The binder covers a stretch of helices and loops on an A-adding tRNA nucleotidyltransferase from the Terrabacteria group, where hydrophobic side chains lie among polar and charged ones.

Target sequence: MSQTPIVEQVMTRDPMIVAPNDPVRVAVERMRERGCRRLPVVESGKLVGVISDRDLRRATNSPLVLHERWHDEFLLEHIPVRACMSPNPVTVTPHTPIVDAAKLMRDRKFGGLPVVDDDILVGIVTETDLLNFLIHVLEGGS

Starting minibinder, 66 residues: SELERAAREYYREFRKANRFRKELEKSGSSDPESLKELDEKWRPFLRAFQRYVEKLYEARMKEANQ

Predicted structure:
Amino acid sequence: MSQTPIVEQVMTRDPMIVAPNDPVRVAVERMRERGCRRLPVVESGKLVGVISDRDLRRATNSPLVLHERWHDEFLLEHIPVRACMSPNPVTVTPHTPIVDAAKLMRDRKFGGLPVVDDDILVGIVTETDLLNFLIHVLEGGS
Amino acid sequence: SELERAAREYYREFRKANRFRKELEKSGSSDPESLKELDEKWRPFLRAFQRYVEKLYEARMKEANQ
């Protein structure tokens, strides 16, 4: 019988992360460096949240204020990640079938899901990871 | 909402403090008393900003618990 592909076979094992007390500038810079839109928020090895580019925009691009450079720089340095992040993120485990991860990404409109083993972040599975796997299969991969 | 009210409050205090800072720049004053007064004008802004950050956190926690 064939084995169902699982998340740990396709996941990225060393995801870029941030800490909850980091200023949001750190998240902005790391998203730019990695070219990603979401970062796991990790405290003492444990996943405590996810911060997205939309979370950052909501916290720093309020239409209620006039945005000038000094004010916007102040926000980046003085709003902590934990104030903007989504706590209790949707996650998968290393043994989750990739079809279930894909359905969850589709249904929740997430570009990636943290992979946890007993609350410890062990990786991230992304749409790119799933597309790479699909390409491998369609090219006759063995 | 409480978050919107907090945002308007900290921004109002920012504008007050920033007007004073700009006045000091225009006059060229850098004496210790002017700098001390500038610091005192920033305190209400910093307090209001801290309250805004607390309301951000509360709003995110409320979303997570729904």
């Amino acid at each position: 019988m064939s084995q169902t592909p699982i998340v740990e076979q396709v996941m990225t094992r060393d995801p870029m992360i941030v800490a909850p007390n980091d200023p949001v500038r750190v998240a902005v810079e790391r998203m730019r460096e990695r070219g990603c839109r979401r970062l796991p928020v990790v405290e003492s090895g444990k996943l405590v949240g996810v911060i997205s580019d939309r979370d950052l925009r909501r916290a720093t691009n309020s239409p209620l204020v006039l945005h000038e450079r000094w004010h916007d720089e102040f926000l980046l340095e003085h709003i902590p990640v934990r104030a903007c992040m989504s706590p209790n993120p949707v996650t998968v485990t290393p043994h989750t079938p990739i079809v279930d991860a894909a359905k969850l990404m589709r249904d929740r409109k997430f570009g990636g899901l943290p992979v946890v083993d007993d609350d410890i972040l062990v990786g991230i599975v992304t749409e790119t990871d799933l597309l790479n796997f699909l390409i491998h299969v369609l090219e006759g991969g063995s | 909402s409480e978050l919107e009210r907090a945002a308007r409050e900290y921004y109002r205090e920012f504008r007050k403090a920033n007007r004073f800072r700009k006045e000091l720049e225009k006059s060229g004053s850098s004496d210790p008393e002017s700098l001390k007064e500038l610091d005192e004008k920033w305190r209400p802004f910093l307090r209001a900003f801290q309250r805004y950050v607390e309301k951000l956190y509360e709003a995110r926690m409320k979303e997570a618990n729904q």

Every effect described here comes from scoring the interface of a predicted complex, so both structures and outcomes are computed, not measured. Each step alters the template, meaning the best design so far, and is compared with it. Target residues are marked as such, and all others belong to the binder.

Step 1. What does R8K/E63V do to the starting design?

Prediction: Computed binding goes down. In the template, R8 only grazes target L64, while E63 forms a salt bridge with target R58. Valine cannot keep that charge pair, a plausible cause, though the variant has no reliable pose to confirm it.

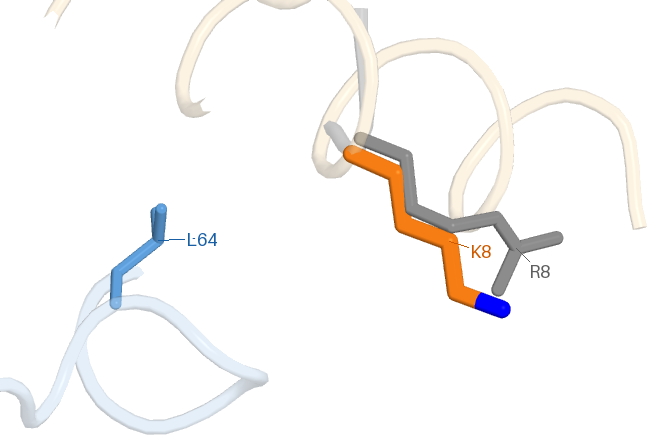
R8K is shown near target L64, with the old side chain gray, the new one orange and the target blue. Here and below, any dashes link polar atoms that lie close in one sampled model; some don't hold up in repeat predictions, and the text doesn't count them.

Step 2. How does L56Y/R60W/A64S compare?

Prediction: It is far inferior by the score and cannot be placed with confidence. L56 and A64 rest against target I79 and P87, respectively. R60 pairs with target D55 and hydrogen-bonds to target S86 and the backbone of target C84 and M85, a network that tryptophan probably cannot sustain.

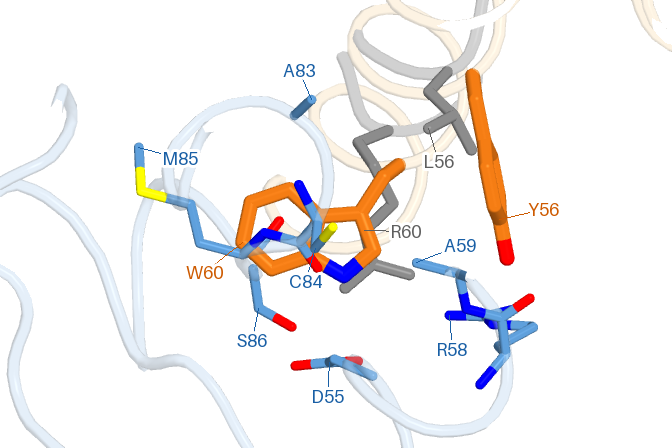
R60W and L56Y are overlaid on the template's pose near target D55, A59 and C84.

Step 3. What about N18R/F45W/R60W?

Prediction: The predicted loss is large, and the pose is uncertain. In the template, N18 brushes target E68 and F45 lies against target F74. Sharing R60W with step 2 makes that change a suspect, although neither step isolates it.

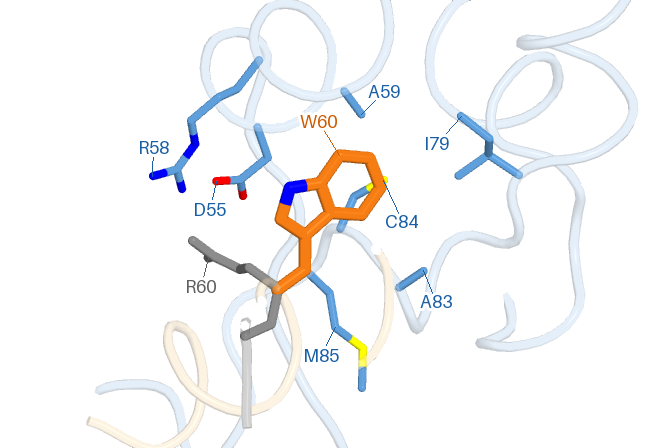
R60W is overlaid on the template's pose near target D55, R58 and M85.

Step 4. Where does N18M/M61Q lead?

Prediction: Predicted binding is improved, and this becomes the template. M18 has no lasting contact where asparagine skimmed target E68, and Q61 meets target P87 as methionine did. R60 now also nestles against target M85 and S86, which may help, but neither change can be credited alone.

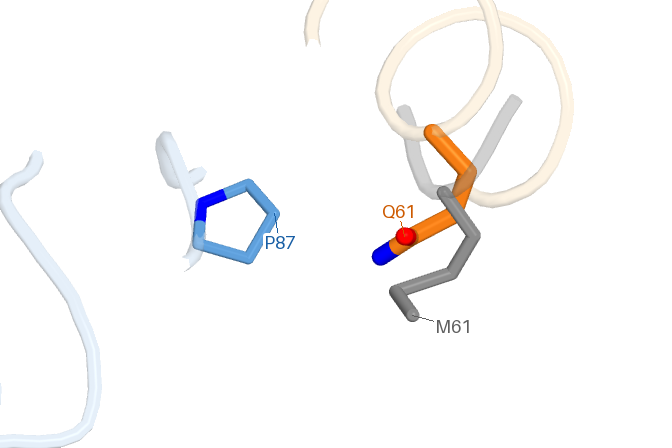
M61Q is shown beside target P87.

Step 5. What follows from F49L/R60K?

Prediction: Computed binding goes down sharply, with no dependable pose. F49, in the second helix, sits against target F74, L75 and H78, and leucine may fill that space less well. Lysine keeps the charge of R60 but offers fewer hydrogen bonds. Either change could matter.

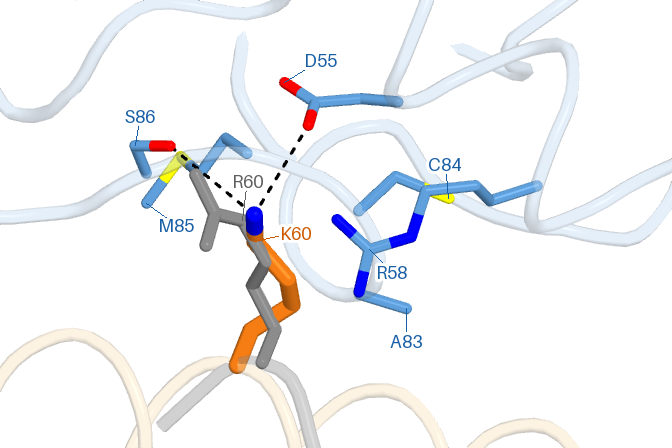
R60K is shown with target D55, R58, C84 and S86.

Step 6. How does E4L/F45M/R60H fare?

Prediction: Predicted binding is greatly reduced. The changes affect E4 against target L64, F45 against target F74 and R60 at target D55. The new contacts are uncertain, but a short, mostly neutral histidine seems a poor partner for the aspartate.

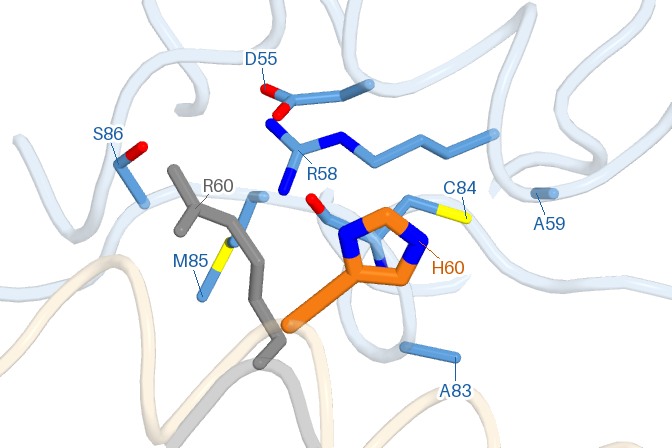
R60H is overlaid on the template's pose near target D55, C84 and S86.

Step 7. What is the effect of R8K/R15L/F49Y?

Prediction: It brings a large predicted loss and an unreliable pose. R8 hardly reaches target L64, and R15 has no stable partner. Suspicion therefore falls on F49Y, which adds a hydroxyl near target F74, L75 and H78, though it is not tested alone.

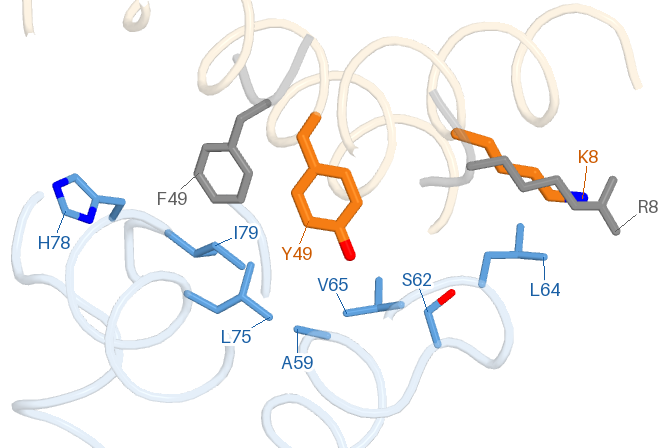
F49Y and R8K are shown with target L64, L75, H78 and I79.

Step 8. What does A7R do by itself?

Prediction: The variant is inferior by the score. A7, in the first helix, lightly touches target L64 and V65, whereas R7 just reaches target N61. In this setting, the long charged side chain appears to find no useful partner.

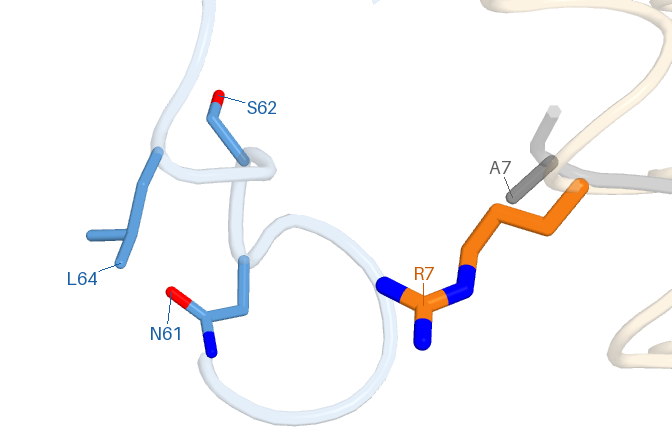
A7R is shown with target N61, S62 and L64.

Step 9. And A7R/Y10E/R60K together?

Prediction: Computed binding goes up, and all three changes enter the template. R7 now lies against target S62. E10 keeps tyrosine's hydrogen bond to target H71 and also rests against it, while Y11 gains a hydrogen bond to target E68. K60 gives up arginine's backbone hydrogen bonds but retains the links to target D55 and S86.

No single change can take the credit. The contrast with step 8 suggests that R7 depends on its context, and the tolerance of lysine here points toward F49L as the trouble in step 5.

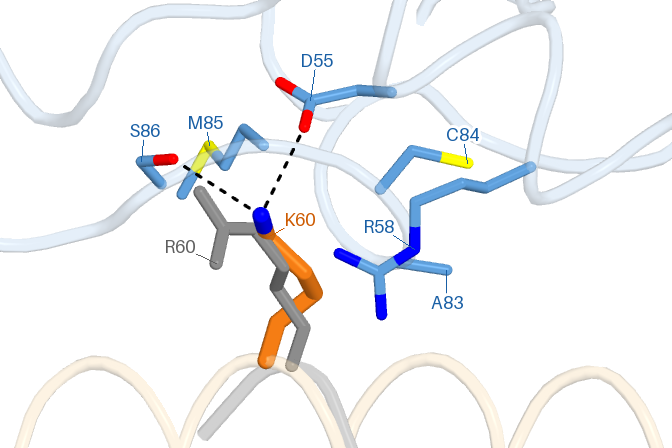
R60K is shown among target D55, R58, C84, M85 and S86.

Step 10. What comes of P44E?

Prediction: There is a predicted gain, and E44 is carried forward. Neither residue makes a lasting target contact. Elsewhere, W42 settles against target F74 and Y11 against target E68, while E10 keeps only its hydrogen bond to target H71. Proline disrupts helices, so replacing it may let the second helix sit better.

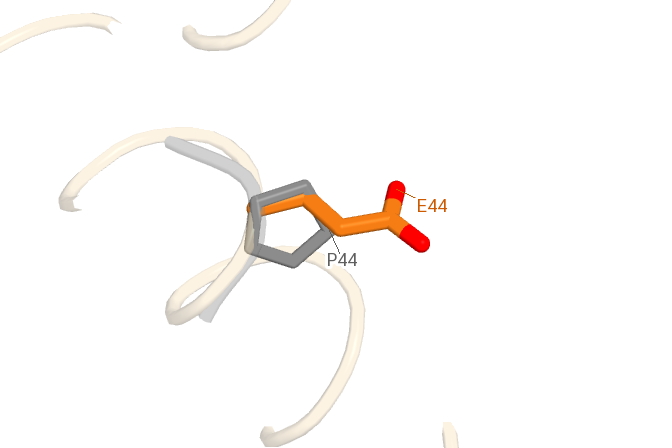
P44E is shown with no target residue near enough to draw.

Step 11. How does W42R compare with the template?

Prediction: It is far inferior by the score. W42 leans on target F74, but R42 finds no steady partner, and R7 loses a hydrogen bond to the backbone of target T60. This single change suggests that the target's aromatic ring favors a hydrophobic neighbor.

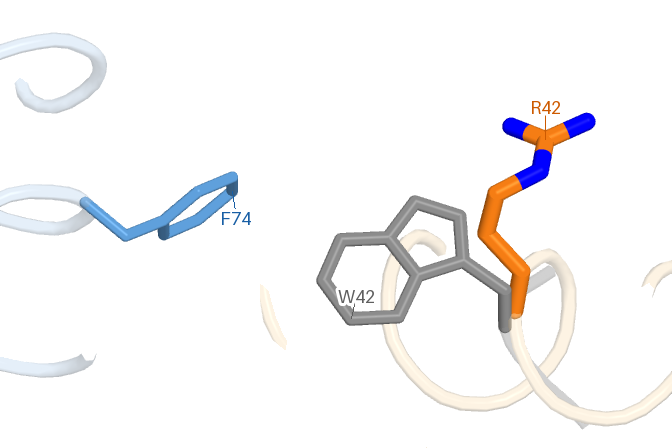
W42R is shown beside target F74.

Step 12. What happens with F49W/Q61Y?

Prediction: Predicted binding is much reduced, and the binder's placement becomes doubtful. F49 fits against target F74, L75, H78 and I79, while Q61 only grazes target P87. Crowding by the larger ring at 49 is a reasonable guess, though Q61Y may contribute.

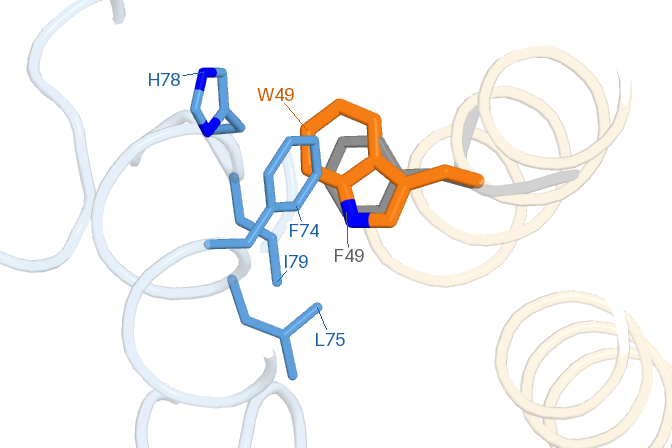
F49W is overlaid on the template's pose among target F74, L75, H78 and I79.

Step 13. What about Y11T/F49K?

Prediction: A large predicted loss follows, with no trustworthy pose. Y11 spans target V65, L66, E68 and H71, a reach that threonine lacks. Lysine at 49 would bring a charge into a largely hydrophobic patch, so both changes may hurt.

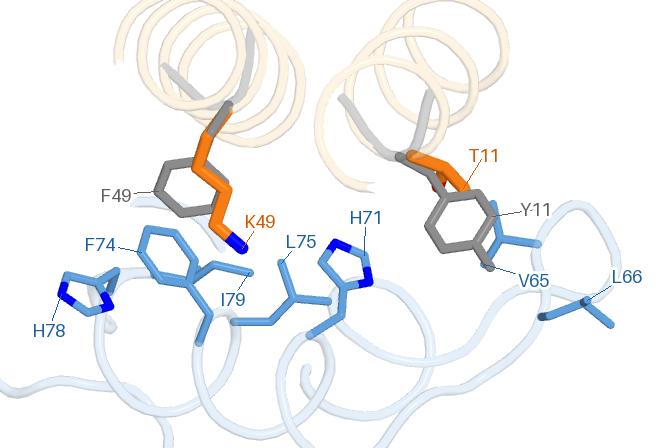
F49K and Y11T are overlaid on the template's pose near target L66, H71, F74 and I79.

Step 14. Where does F49M/K60Q lead?

Prediction: Computed binding goes down steeply, and the binder shifts. M49 leaves phenylalanine's site for target P80 and A83, and Q60 lands on target F74 instead of pairing with target D55. Y11 loses its hydrogen bond to the backbone of target L66, and L46 parts from target F74. The ring and the charge may together hold the binder in register.

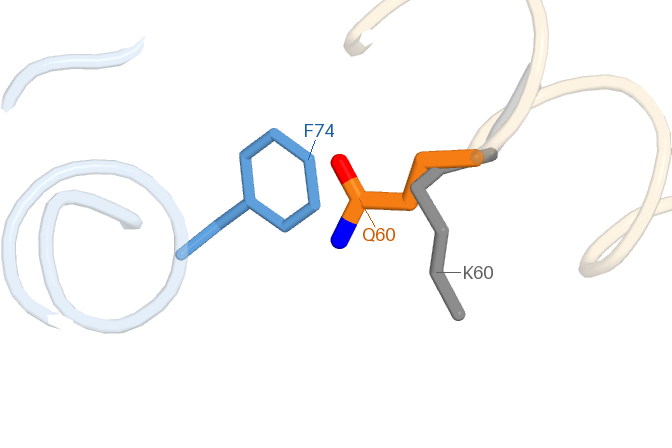
K60Q is shown near target F74, with the earlier binder overlaid on the new pose.

Step 15. What does E10L/Y11H do?

Prediction: By the score, it is far inferior. L10 cannot hydrogen-bond to target H71 and merely skims target H71 and L75. H11 meets target S62 and H71 but lacks tyrosine's hydrogen bonds to target L66 and E68. Contacts also rearrange at E4, R7 and F14, suggesting that the original pair helps seat the first helix.

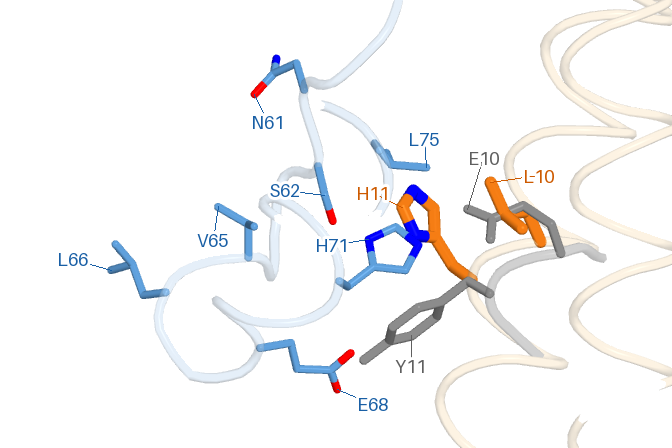
Y11H and E10L are shown with target S62, L66, E68, H71 and L75.

Step 16. How does F45Y/Y57R/K60R fare?

Prediction: Predicted binding is strongly reduced, and the pose is unresolved. In the template, F45 touches target F74, Y57 touches target A83 and K60 pairs with target D55. Arginine made that same salt bridge earlier, so added polarity at 45 or charge at 57 seems the likelier cause.

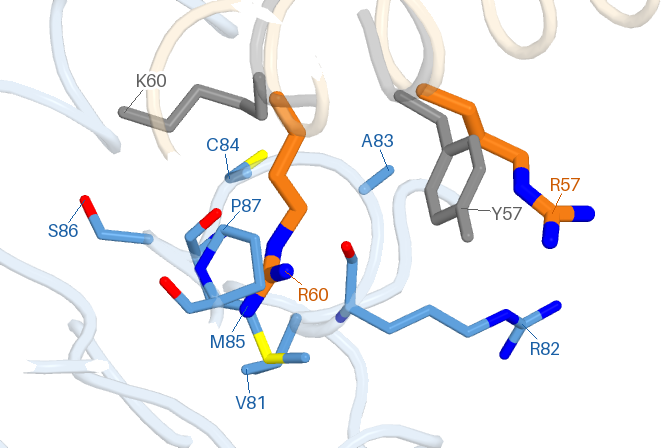
K60R and Y57R are overlaid on the template's pose near target R82, A83, C84 and S86.

Step 17. What results from W42V/F49S/Y52M?

Prediction: The predicted loss is large. W42 and F49 both contact target F74, and Y52 hydrogen-bonds to the backbone of target A59. Removing all three rings probably strips away much of this fit, but no reliable pose shows what remains.

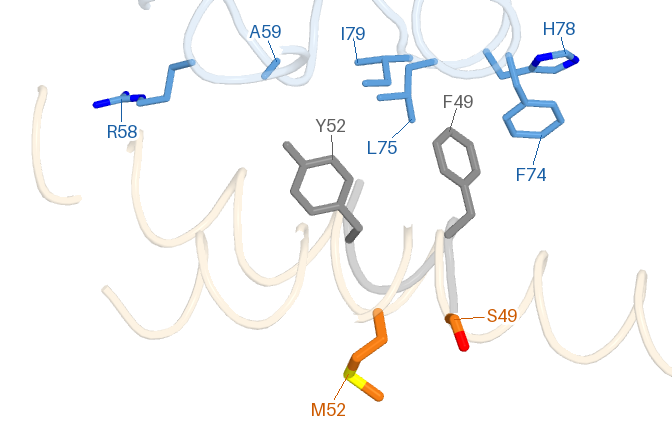
F49S and Y52M are overlaid on the template's pose near target A59, F74, L75 and I79.

Step 18. What is the effect of Y11Q/E40R?

Prediction: Computed binding goes far down, leaving the placement uncertain. E40 has no persistent target contact, whereas Y11 both covers and hydrogen-bonds to the loop around target L66. Losing tyrosine is the likelier explanation, in line with steps 13 and 15.

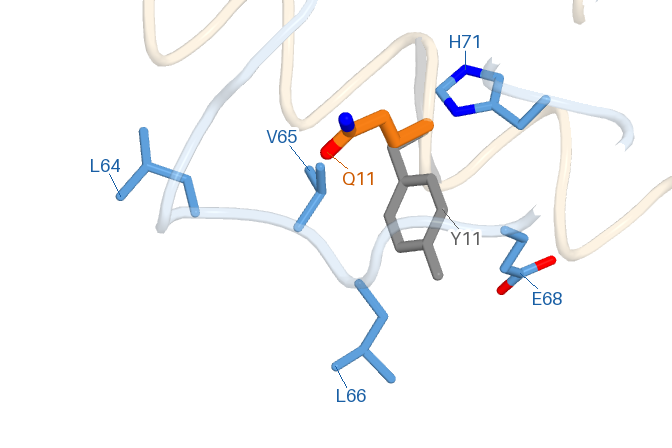
Y11Q is overlaid on the template's pose near target V65, L66, E68 and H71.

Step 19. How does F14I/F49M compare?

Prediction: It is far inferior by the score. I14 keeps phenylalanine's contact with target H71 and adds target W70. M49 holds target F74 and L75 but misses target H78 and I79, while E4, R7 and Y11 lose packing along the target's loop. Hydrophobicity alone appears insufficient at one or both changed positions.

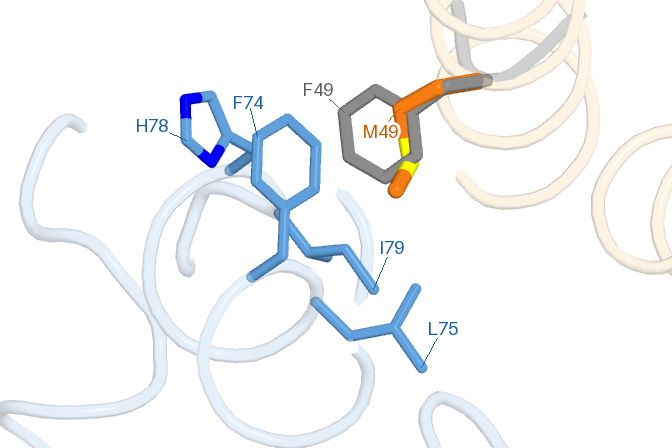
F49M is shown among target F74, L75, H78 and I79.

The best design overall is the template from step 10, which carries A7R/Y10E/N18M/P44E/R60K/M61Q and is far superior to the start by the score.

Final sequence: SELERARREEYREFRKAMRFRKELEKSGSSDPESLKELDEKWREFLRAFQRYVEKLYEAKQKEANQ

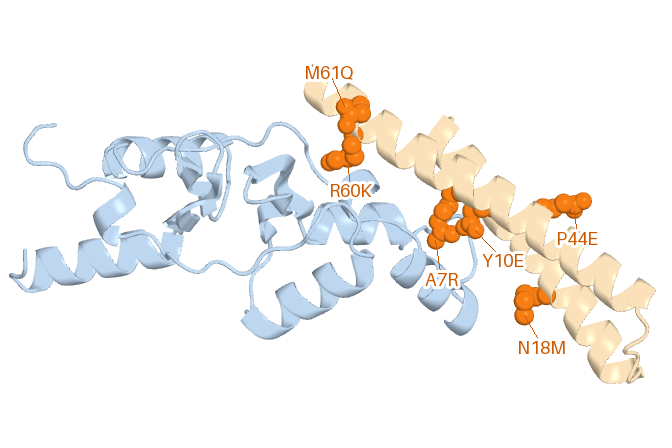
The final complex shows the target in pale blue and the binder in pale orange, with side chains that differ from the start as orange spheres.

The predictions favor a hydrophobic center on the binder's second helix, with F49 against target F74, L75, H78 and I79, and W42, F45 and L46 around target F74. On the first helix, they favor tyrosine at 11, which supplies both a ring and hydrogen bonds for the loop at target V65, L66 and E68. Beside it, they favor a hydrogen-bonding residue at 10 and phenylalanine at 14, both facing target H71.

Around this center, the favored design matches charges: K60 with target D55, E63 with target R58 and R15 with target E68. Arginine at 60 also makes its pair. The single changes argue against proline at 44, arginine at 42 and arginine at 7 introduced on its own. With less certainty, because these changes come in combinations, the predictions also favor avoiding any replacement of Y11, F45 or F49, even a similar one, and any loss of the positive charge at 60.